User: The target is a DUF1541 domain-containing protein from Bacilli.

Target sequence: MYKVGESVILQHGHMPGMEGAEATVSGVFATTAYEVSFNPTNGGEREENHRWVIHEEISESTKGAFQPGEEVTLEANHMEGMEGATAIIDDAVTTNVYMVDYQPTDGGAVVRNHKWFVEEELAQ

Starting nanobody, numbered sequentially along the chain: AVQLQASGGGFVQPGGSLRLSCAASGFTLSKYLVGWFRQAPGKEREFVSYILELLDNTYYEDSVKGRFTISRDNSKNTVYLQMNSLRAEDTATYYCAALDIGFISYSDYDYWGQGTQVTVSS

Folding the sequences together gives this model.
Amino acid sequence: MYKVGESVILQHGHMPGMEGAEATVSGVFATTAYEVSFNPTNGGEREENHRWVIHEEISESTKGAFQPGEEVTLEANHMEGMEGATAIIDDAVTTNVYMVDYQPTDGGAVVRNHKWFVEEELAQ
Amino acid sequence: AVQLQASGGGFVQPGGSLRLSCAASGFTLSKYLVGWFRQAPGKEREFVSYILELLDNTYYEDSVKGRFTISRDNSKNTVYLQMNSLRAEDTATYYCAALDIGFISYSDYDYWGQGTQVTVSS
């Protein structure tokens, strides 16, 4: 379990400069992380197996944790077309999730409060 | 016009207690991650505590754990930081901030309160 303020290395990344970047934990939350698939509301290409949205980012979040195969409405707005989309839960993991500040390996500006990572995606 | 107002600072002896308040107007705090930060002269701002909106999920920096308690009163749209067993090293300007965790993946906190001064005599 990493603490807020701790230095970690991002083990994976979908964005340029993310994999291998030095990061500082800016938040840690015990919740359920979901892998989701959805058709963006803006008509973009279907997103499949998107990791991660957390329970608090789902419209029906006052219910208990969702199971794979359920349809939910996303309130998360991590990318264009995500907010308001109907998504299928692909996987659910009750775990600590993290947001981080990281320095891109390509020399770009520090990215603040980047969401979400599970613990195995981080190292020291 | 949205506002976040921090208050409740003051002068206190070591071992004393203070309760800081972070009141929001123009938006509902219960939907936000609300954090307390502090900055002593000549030091960088440091994290103290936060509370996450839906689960009352709280987190504390190690040096304040067991002494500080963050809480939320939704009827007053206010977050509190109860500070007990205060020490000289807790002297700082304290700031509250609110972040909508459902927003775009990378952003600074959306709103910051003005600081409130806490001074613990040594």
């Amino acid at each position: 379990m990493y603490k807020v303020g701790e230095s970690v290395i991002l083990q994976h990344g979908h964005m340029p400069g993310m994999e291998g970047a030095e990061a500082t934990v800016s938040g840690v939350f015990a919740t359920t992380a979901y892998e989701v698939s959805f058709n963006p509301t803006n008509g973009g290409e279907r997103e499949e197996n998107h990791r991660w949205v957390i329970h608090e980012e789902i419209s029906e979040s006052t219910k208990g944790a969702f199971q794979p195969g359920e349809e939910v409405t996303l309130e998360a707005n991590h990318m264009e077309g995500m907010e308001g989309a109907t998504a299928i839960i692909d996987d659910a993991v009750t775990t600590n999730v993290y947001m981080v500040d990281y320095q891109p390996t390509d020399g770009g500006a520090v990215v603040r409060n980047h969401k979400w990572f599970v613990e195995e995606e981080l190292a020291q | 016009a949205v506002q976040l107002q921090a208050s409740g600072g003051g002068f206190v002896q070591p071992g004393g207690s203070l309760r800081l308040s972070c009141a929001a107007s123009g938006f509902t705090l219960s939907k936000y991650l609300v954090g307390w930060f502090r900055q002593a002269p000549g030091k960088e701002r440091e994290f103290v505590s936060y509370i996450l909106e839906l689960l009352d999920n709280t987190y504390y920096e190690d040096s304040v754990k067991g002494r500080f308690t963050i809480s939320r009163d939704n009827s007053k749209n206010t977050v509190y930081l109860q500070m007990n067993s205060l020490r000289a090293e807790d002297t700082a300007t304290y700031y509250c901030a609110a972040l909508d965790i459902g927003f775009i993946s990378y952003s600074d906190y959306d709103y910051w309160g003005q600081g409130t001064q806490v001074t613990v005599s040594s």

Reply: All structures and outcomes here come from computational prediction, not from experimental measurement.

User: What happens to binding in the S105I mutant?

Reply: It likely stays put. In the binder's CDR3, isoleucine keeps serine's backbone hydrogen bond with target K115 and adds contact with target H78 and H114. Elsewhere, binder I101 reaches target F29, while binder D62 loses its packing against target K3. The starting design remains the parent sequence, the one to beat.

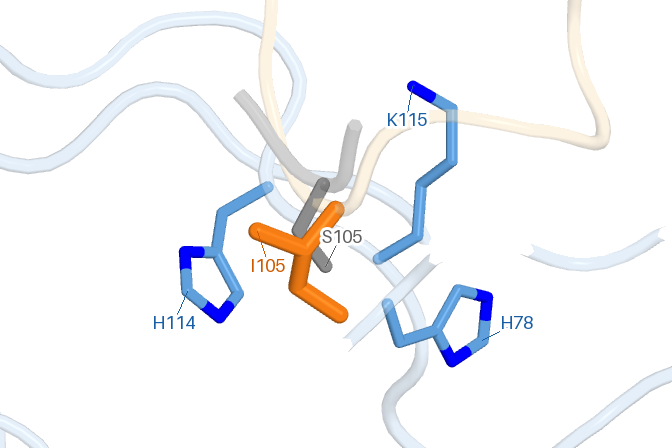
S105I is shown beside target H78, H114 and K115, with the old side chain gray, the new one orange and target residues blue. Dashes in these pictures mark polar contacts in a single prediction; the discussion ignores those that don't recur across predictions.

User: Should I expect L52E with Y109T to boost binding?

Reply: No, expect a steep decline. Binder L52 in CDR2 rests against target F29 and E56, while Y109 in CDR3 only grazes target N113. The mutant cannot be placed reliably. A carboxylate beside an aromatic ring and another acid is a plausible problem, but the substitutions are not separated, and neither is kept.

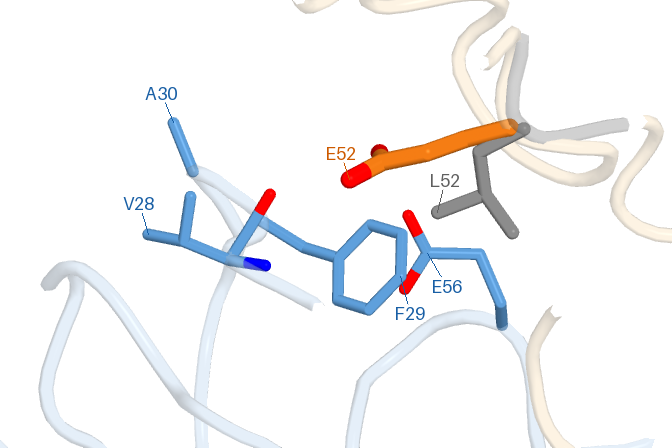
L52E is overlaid on the parent's pose, near target V28, F29, A30 and E56.

User: Can you tell me whether F103D improves or worsens binding?

Reply: It is predicted to improve it. Phenylalanine at this CDR3 position bonds to target K115 through its backbone. Aspartate instead hydrogen-bonds to target N77, and binder S105 gains a bond to the backbone of target H78. A smaller residue may suit this polar loop better than a bulky ring. F103D joins the parent sequence.

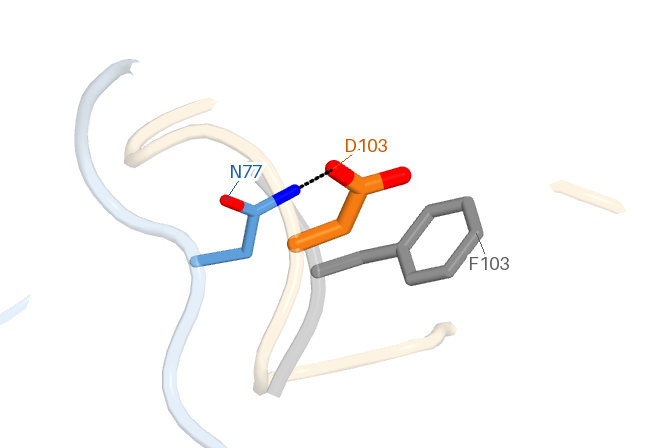
F103D is shown with target N77.

User: Categorise S105I on this new parent: affinity-enhancing, affinity-reducing or affinity-neutral.

Reply: Affinity-enhancing, by prediction. Isoleucine gives up serine's bond to target H78 but lies against target H78, H114 and K115, keeping the backbone bond to K115. Binder D103 also gains a backbone bond with target N77. The same substitution is neutral in the starting design, so its value appears to depend on its neighbours. It is carried forward.

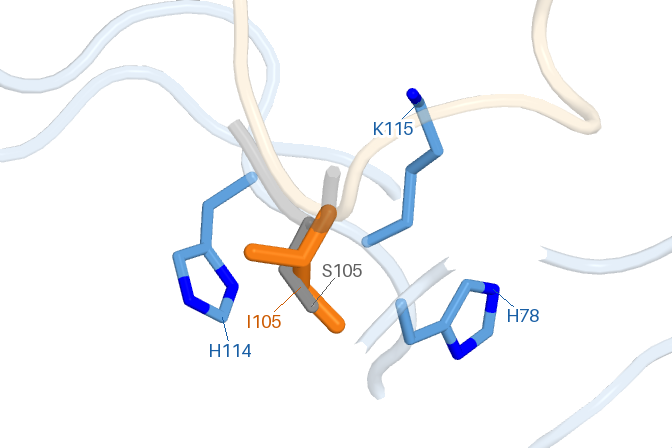
S105I is shown among target H78, H114 and K115.

User: Is the mutant with Y50R and I105V a poorer binder than the parent sequence?

Reply: Yes, it is predicted to be far poorer, with no dependable pose. Binder Y50 in CDR2 covers target V4, G27 and F29 and hydrogen-bonds to the backbone of target V28. Arginine would bring charge to this largely nonpolar patch, while valine shortens the side chain facing target H78 and H114. Either could contribute, and both are dropped.

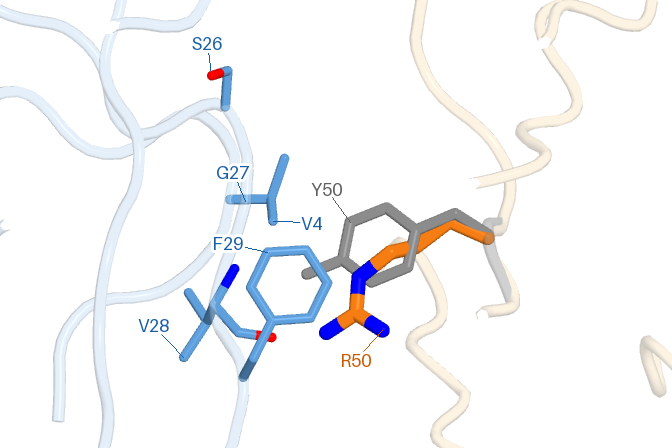
Y50R is overlaid on the parent's pose, near target V4, S26, G27, V28 and F29.

User: What happens to binding with L55I and Y106F?

Reply: It likely stays about the same. In CDR2, I55 retains contact with target E56 and adds target F29. In CDR3, F106 meets target M15, V111 and H114 just as tyrosine does, suggesting that the hydroxyl is dispensable. The parent sequence is unchanged.

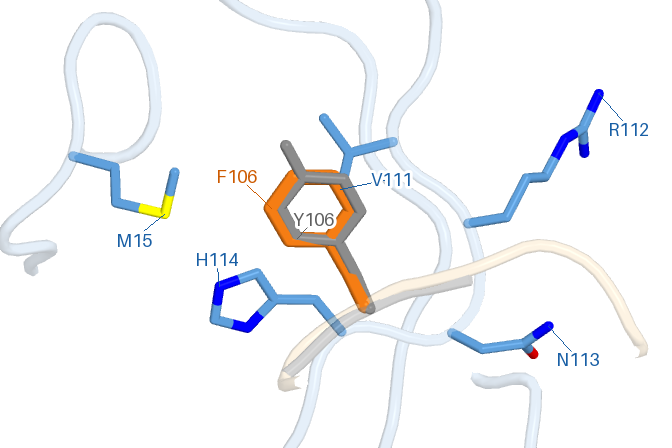
Y106F is shown with target M15, V111, R112, N113 and H114.

User: Should I expect D100T with D108N to boost binding?

Reply: No, expect a large drop. Both are in CDR3, where D100 only brushes target K115 and D108 leans on target R112. Removing negative charges near these basic residues may weaken attraction, but the mutant has no trustworthy pose, and such modest contacts do not explain the size of the loss. Neither is kept.

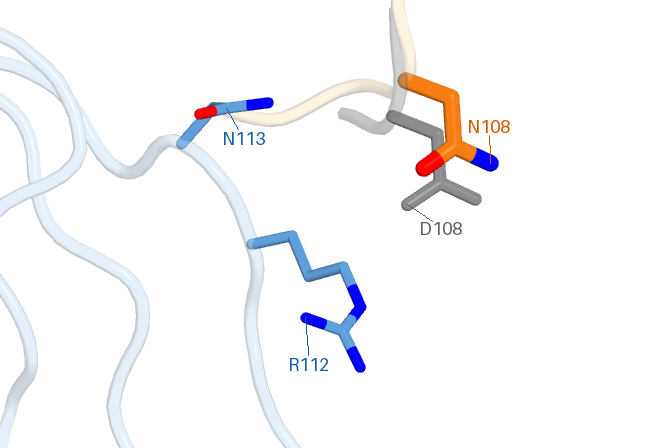
D108N is shown near target R112 and N113.

User: Does G102R with D103G improve or worsen binding?

Reply: It improves predicted binding. In CDR3, R102 preserves glycine's backbone bond with target N77, extends along target E57 and E75, and forms a salt bridge with E75. G103 loses aspartate's bonds to target N77. Binder Y59 also gains contact with target V28, and the backbone of binder I101 bonds to target K115. Arginine plausibly complements the acidic patch while glycine lets the loop adjust, but the credit belongs to the pair. Both enter the parent sequence.

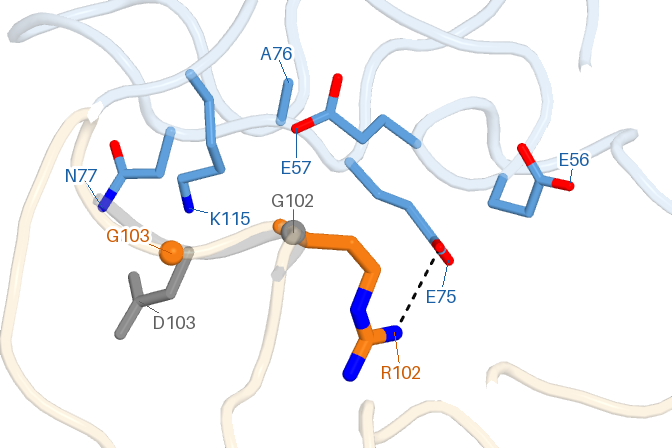
G102R and D103G are shown with target E56, E57, E75, A76, N77 and K115.

User: Is the mutant with Y59L and D108F a poorer binder than the parent sequence?

Reply: Yes, much poorer in the prediction. Binder Y59 in CDR2 touches target V4 and V28 and hydrogen-bonds to the V4 backbone. Leucine keeps only the V4 packing, and binder Y50 loses its own contact with V4. Binder F108 settles against target R112 and binder L52 against target E56, evidently without compensating. Loosening around V4 is a possible cause, though neither substitution is isolated. Both are discarded.

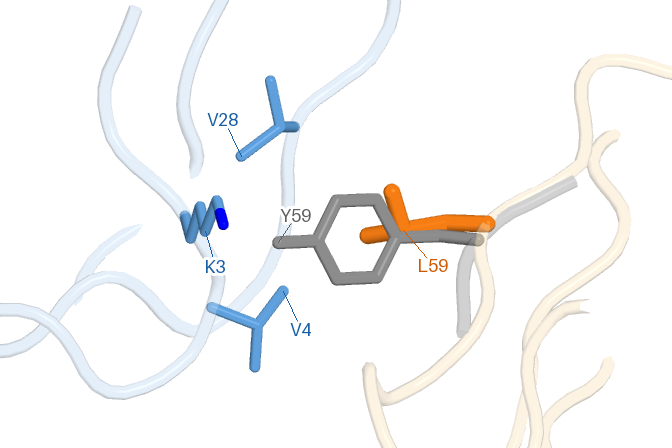
Y59L is shown beside target K3, V4 and V28.

User: What happens to binding with I101F and I105S?

Reply: It likely goes down. In CDR3, F101 keeps contact with target W116 and adds target F29 and I54, but loses the backbone bond to target K115. S105 trades isoleucine's packing for hydrogen bonding to target H78. Neighbouring binder residues gain hydrogen bonds too, while binder R102 slips off target E57. The contacts alone do not assign the loss, and the parent sequence stays.

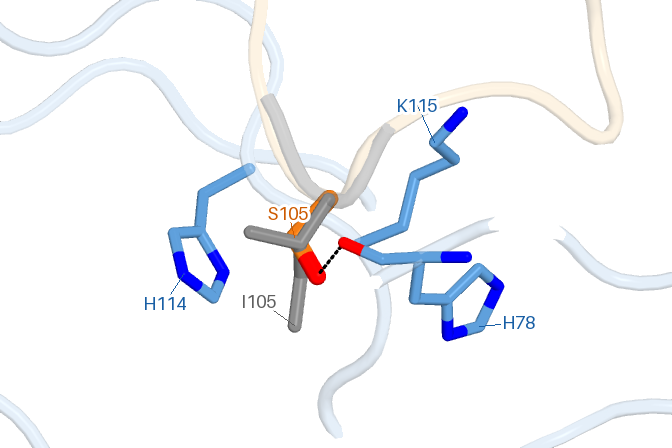
I105S is shown with target H78, H114 and K115.

User: Should I expect I105E to boost binding?

Reply: No, expect no change. Glutamate still lies against target H78 and H114 and keeps the backbone bond with target K115. It loses the packing against K115 but hydrogen-bonds to target H14, perhaps an even exchange. The position evidently need not be hydrophobic, although the parent sequence retains isoleucine.

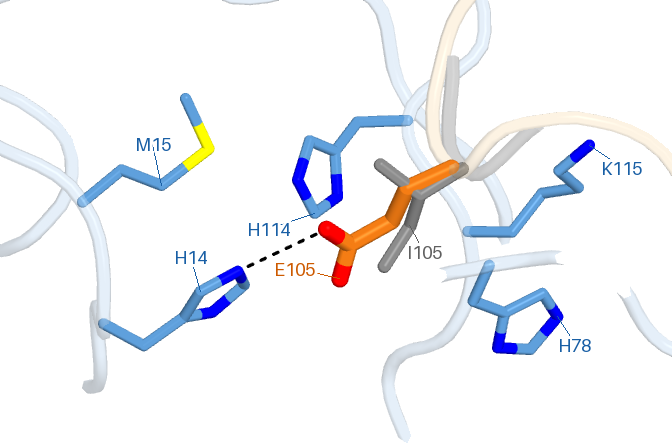
I105E is shown with target H14, M15, H78, H114 and K115.

User: Can you tell me whether I101M improves or worsens binding?

Reply: It is predicted to worsen it. Methionine preserves the contact with target W116 and the backbone bond to target K115, and also reaches target F29. Binder L52 gains contact with target E56, and binder D100 a backbone bond to target K115. These gains do not explain the decline; isoleucine's compact, branched shape may simply fit better. I101 stays.

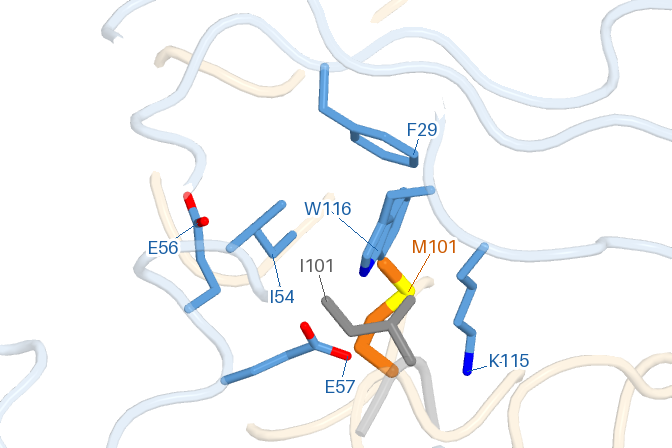
I101M is shown among target F29, I54, E56, E57, K115 and W116.

User: Categorise Y50I: affinity-enhancing, affinity-reducing or affinity-neutral.

Reply: Strongly affinity-reducing, as modelled. Isoleucine still touches target F29 but loses target V4 and G27 and the hydrogen bond to the backbone of target V28. Hydrophobicity alone seems insufficient here: tyrosine's ring spans the patch, and its hydroxyl can pair with exposed backbone. The parent sequence keeps Y50.

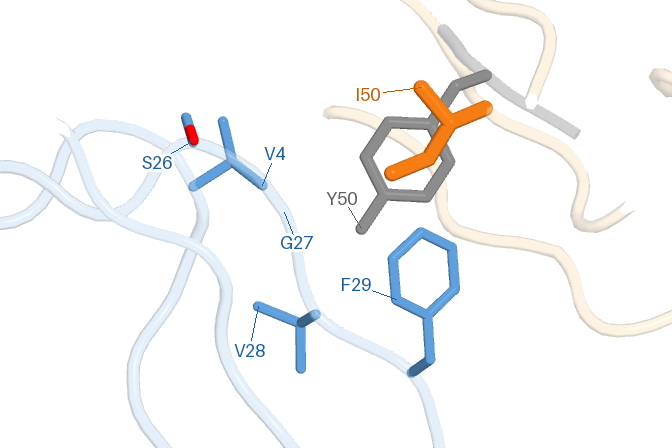
Y50I is shown with target V4, S26, G27, V28 and F29.

User: Is the mutant with G103D and I105D a poorer binder than the parent sequence?

Reply: Yes, it is expected to be poorer. Binder D103 regains a hydrogen bond to target N77. Binder D105 bonds to target H78 but no longer packs against target H114 and K115, and binder I101 loses its backbone bond to K115. Since D103 helps in an earlier background and E105 is tolerated, the trouble may be aspartate's short reach at 105 or repulsion between nearby acids. Neither is kept.

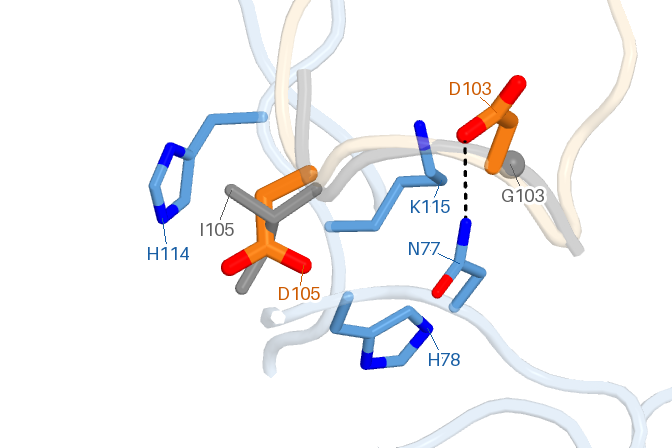
G103D and I105D are shown with target N77, H78, H114 and K115.

User: What happens to binding with I105S alone?

Reply: It likely stays put. Serine loses isoleucine's packing, and binder R102 no longer lies against target E75, but new backbone bonds join binder S105 to target H78 and binder I104 to target N77. These may compensate in this version of the loop. The result also points to I101F as the likelier liability in the earlier pairing with I105S. The parent sequence is unchanged.

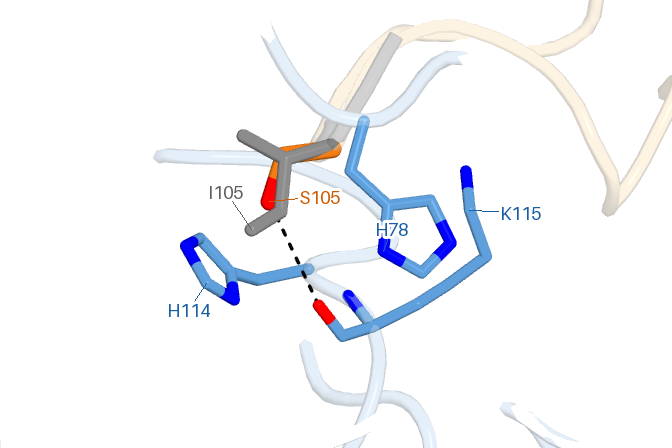
I105S is shown beside target H78, H114 and K115.

User: Should I expect N57H with I101D to boost binding?

Reply: No, expect a sharp decline, with no reliable placement of the binder. In the parent, CDR2 residue N57 only skims target F29, A30 and E56, whereas binder I101 sits against target W116. Putting a charge beside that ring is a plausible cost, though N57H may contribute. Both are dropped.

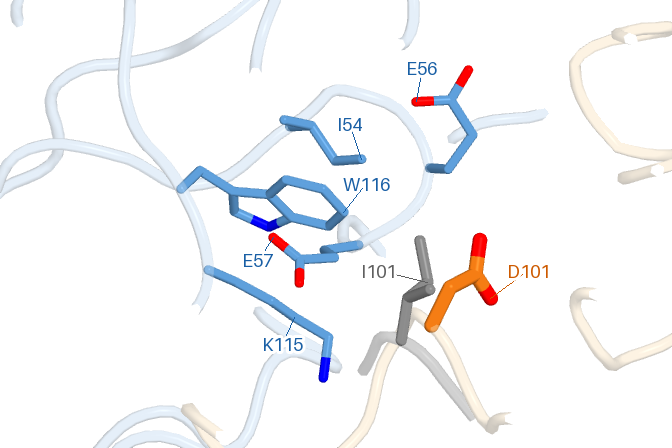
I101D is shown near target I54, E56, E57, K115 and W116.

User: Does S107D improve or worsen binding?

Reply: It worsens predicted binding. With either residue, this CDR3 position bonds through its backbone to target R112 and N113, so the contacts do not explain the loss. Aspartate forms no modelled salt bridge with target R112 despite being close by. S107 stays.

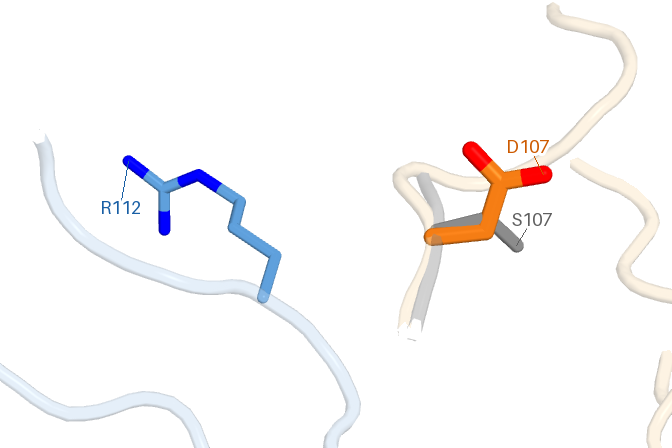
S107D is shown with target R112.

User: Which design comes out best overall?

Reply: The one carrying G102R, F103G and S105I relative to the start. It is predicted to bind far better than the starting design, with a confidently modelled interface.

Final sequence: AVQLQASGGGFVQPGGSLRLSCAASGFTLSKYLVGWFRQAPGKEREFVSYILELLDNTYYEDSVKGRFTISRDNSKNTVYLQMNSLRAEDTATYYCAALDIRGIIYSDYDYWGQGTQVTVSS

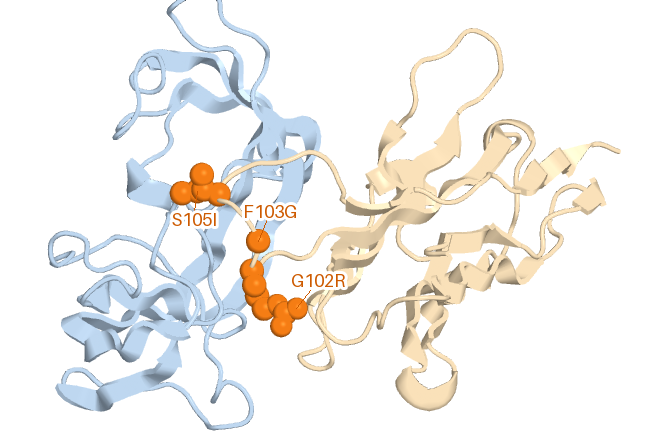
The final complex is shown with the target pale blue, the binder pale orange and the side chains that differ from the start as orange spheres.

User: What does this target want from a binder?

Reply: The predictions favor nonpolar cover for the target strands around V4 and F29, combined with hydrogen bonds to their backbone. Binder Y50 and Y59 supply both, with the clearest evidence for Y50. Binder L33, F47 and L52 complete the cover, and binder D62 pairs with target K3.

In CDR3, they favor a backbone that bonds to target N77, R112, N113 and K115. The preferred side chains are isoleucine at 101 against target W116, and arginine at 102 toward target E57 and E75, together with glycine at 103. An aromatic ring at 106 meets target M15, V111 and H114. Position 105 depends on context, with isoleucine, glutamate and serine comparable in the final loop.

They disfavor isoleucine at binder position 50, methionine and probably phenylalanine at 101, and aspartate at 107. Paired substitutions also caution, less directly, against charges at 50, 52 or 101, aspartates at both 103 and 105, and replacing Y59, D100 or D108. Extra contacts alone are no assurance of better predicted binding.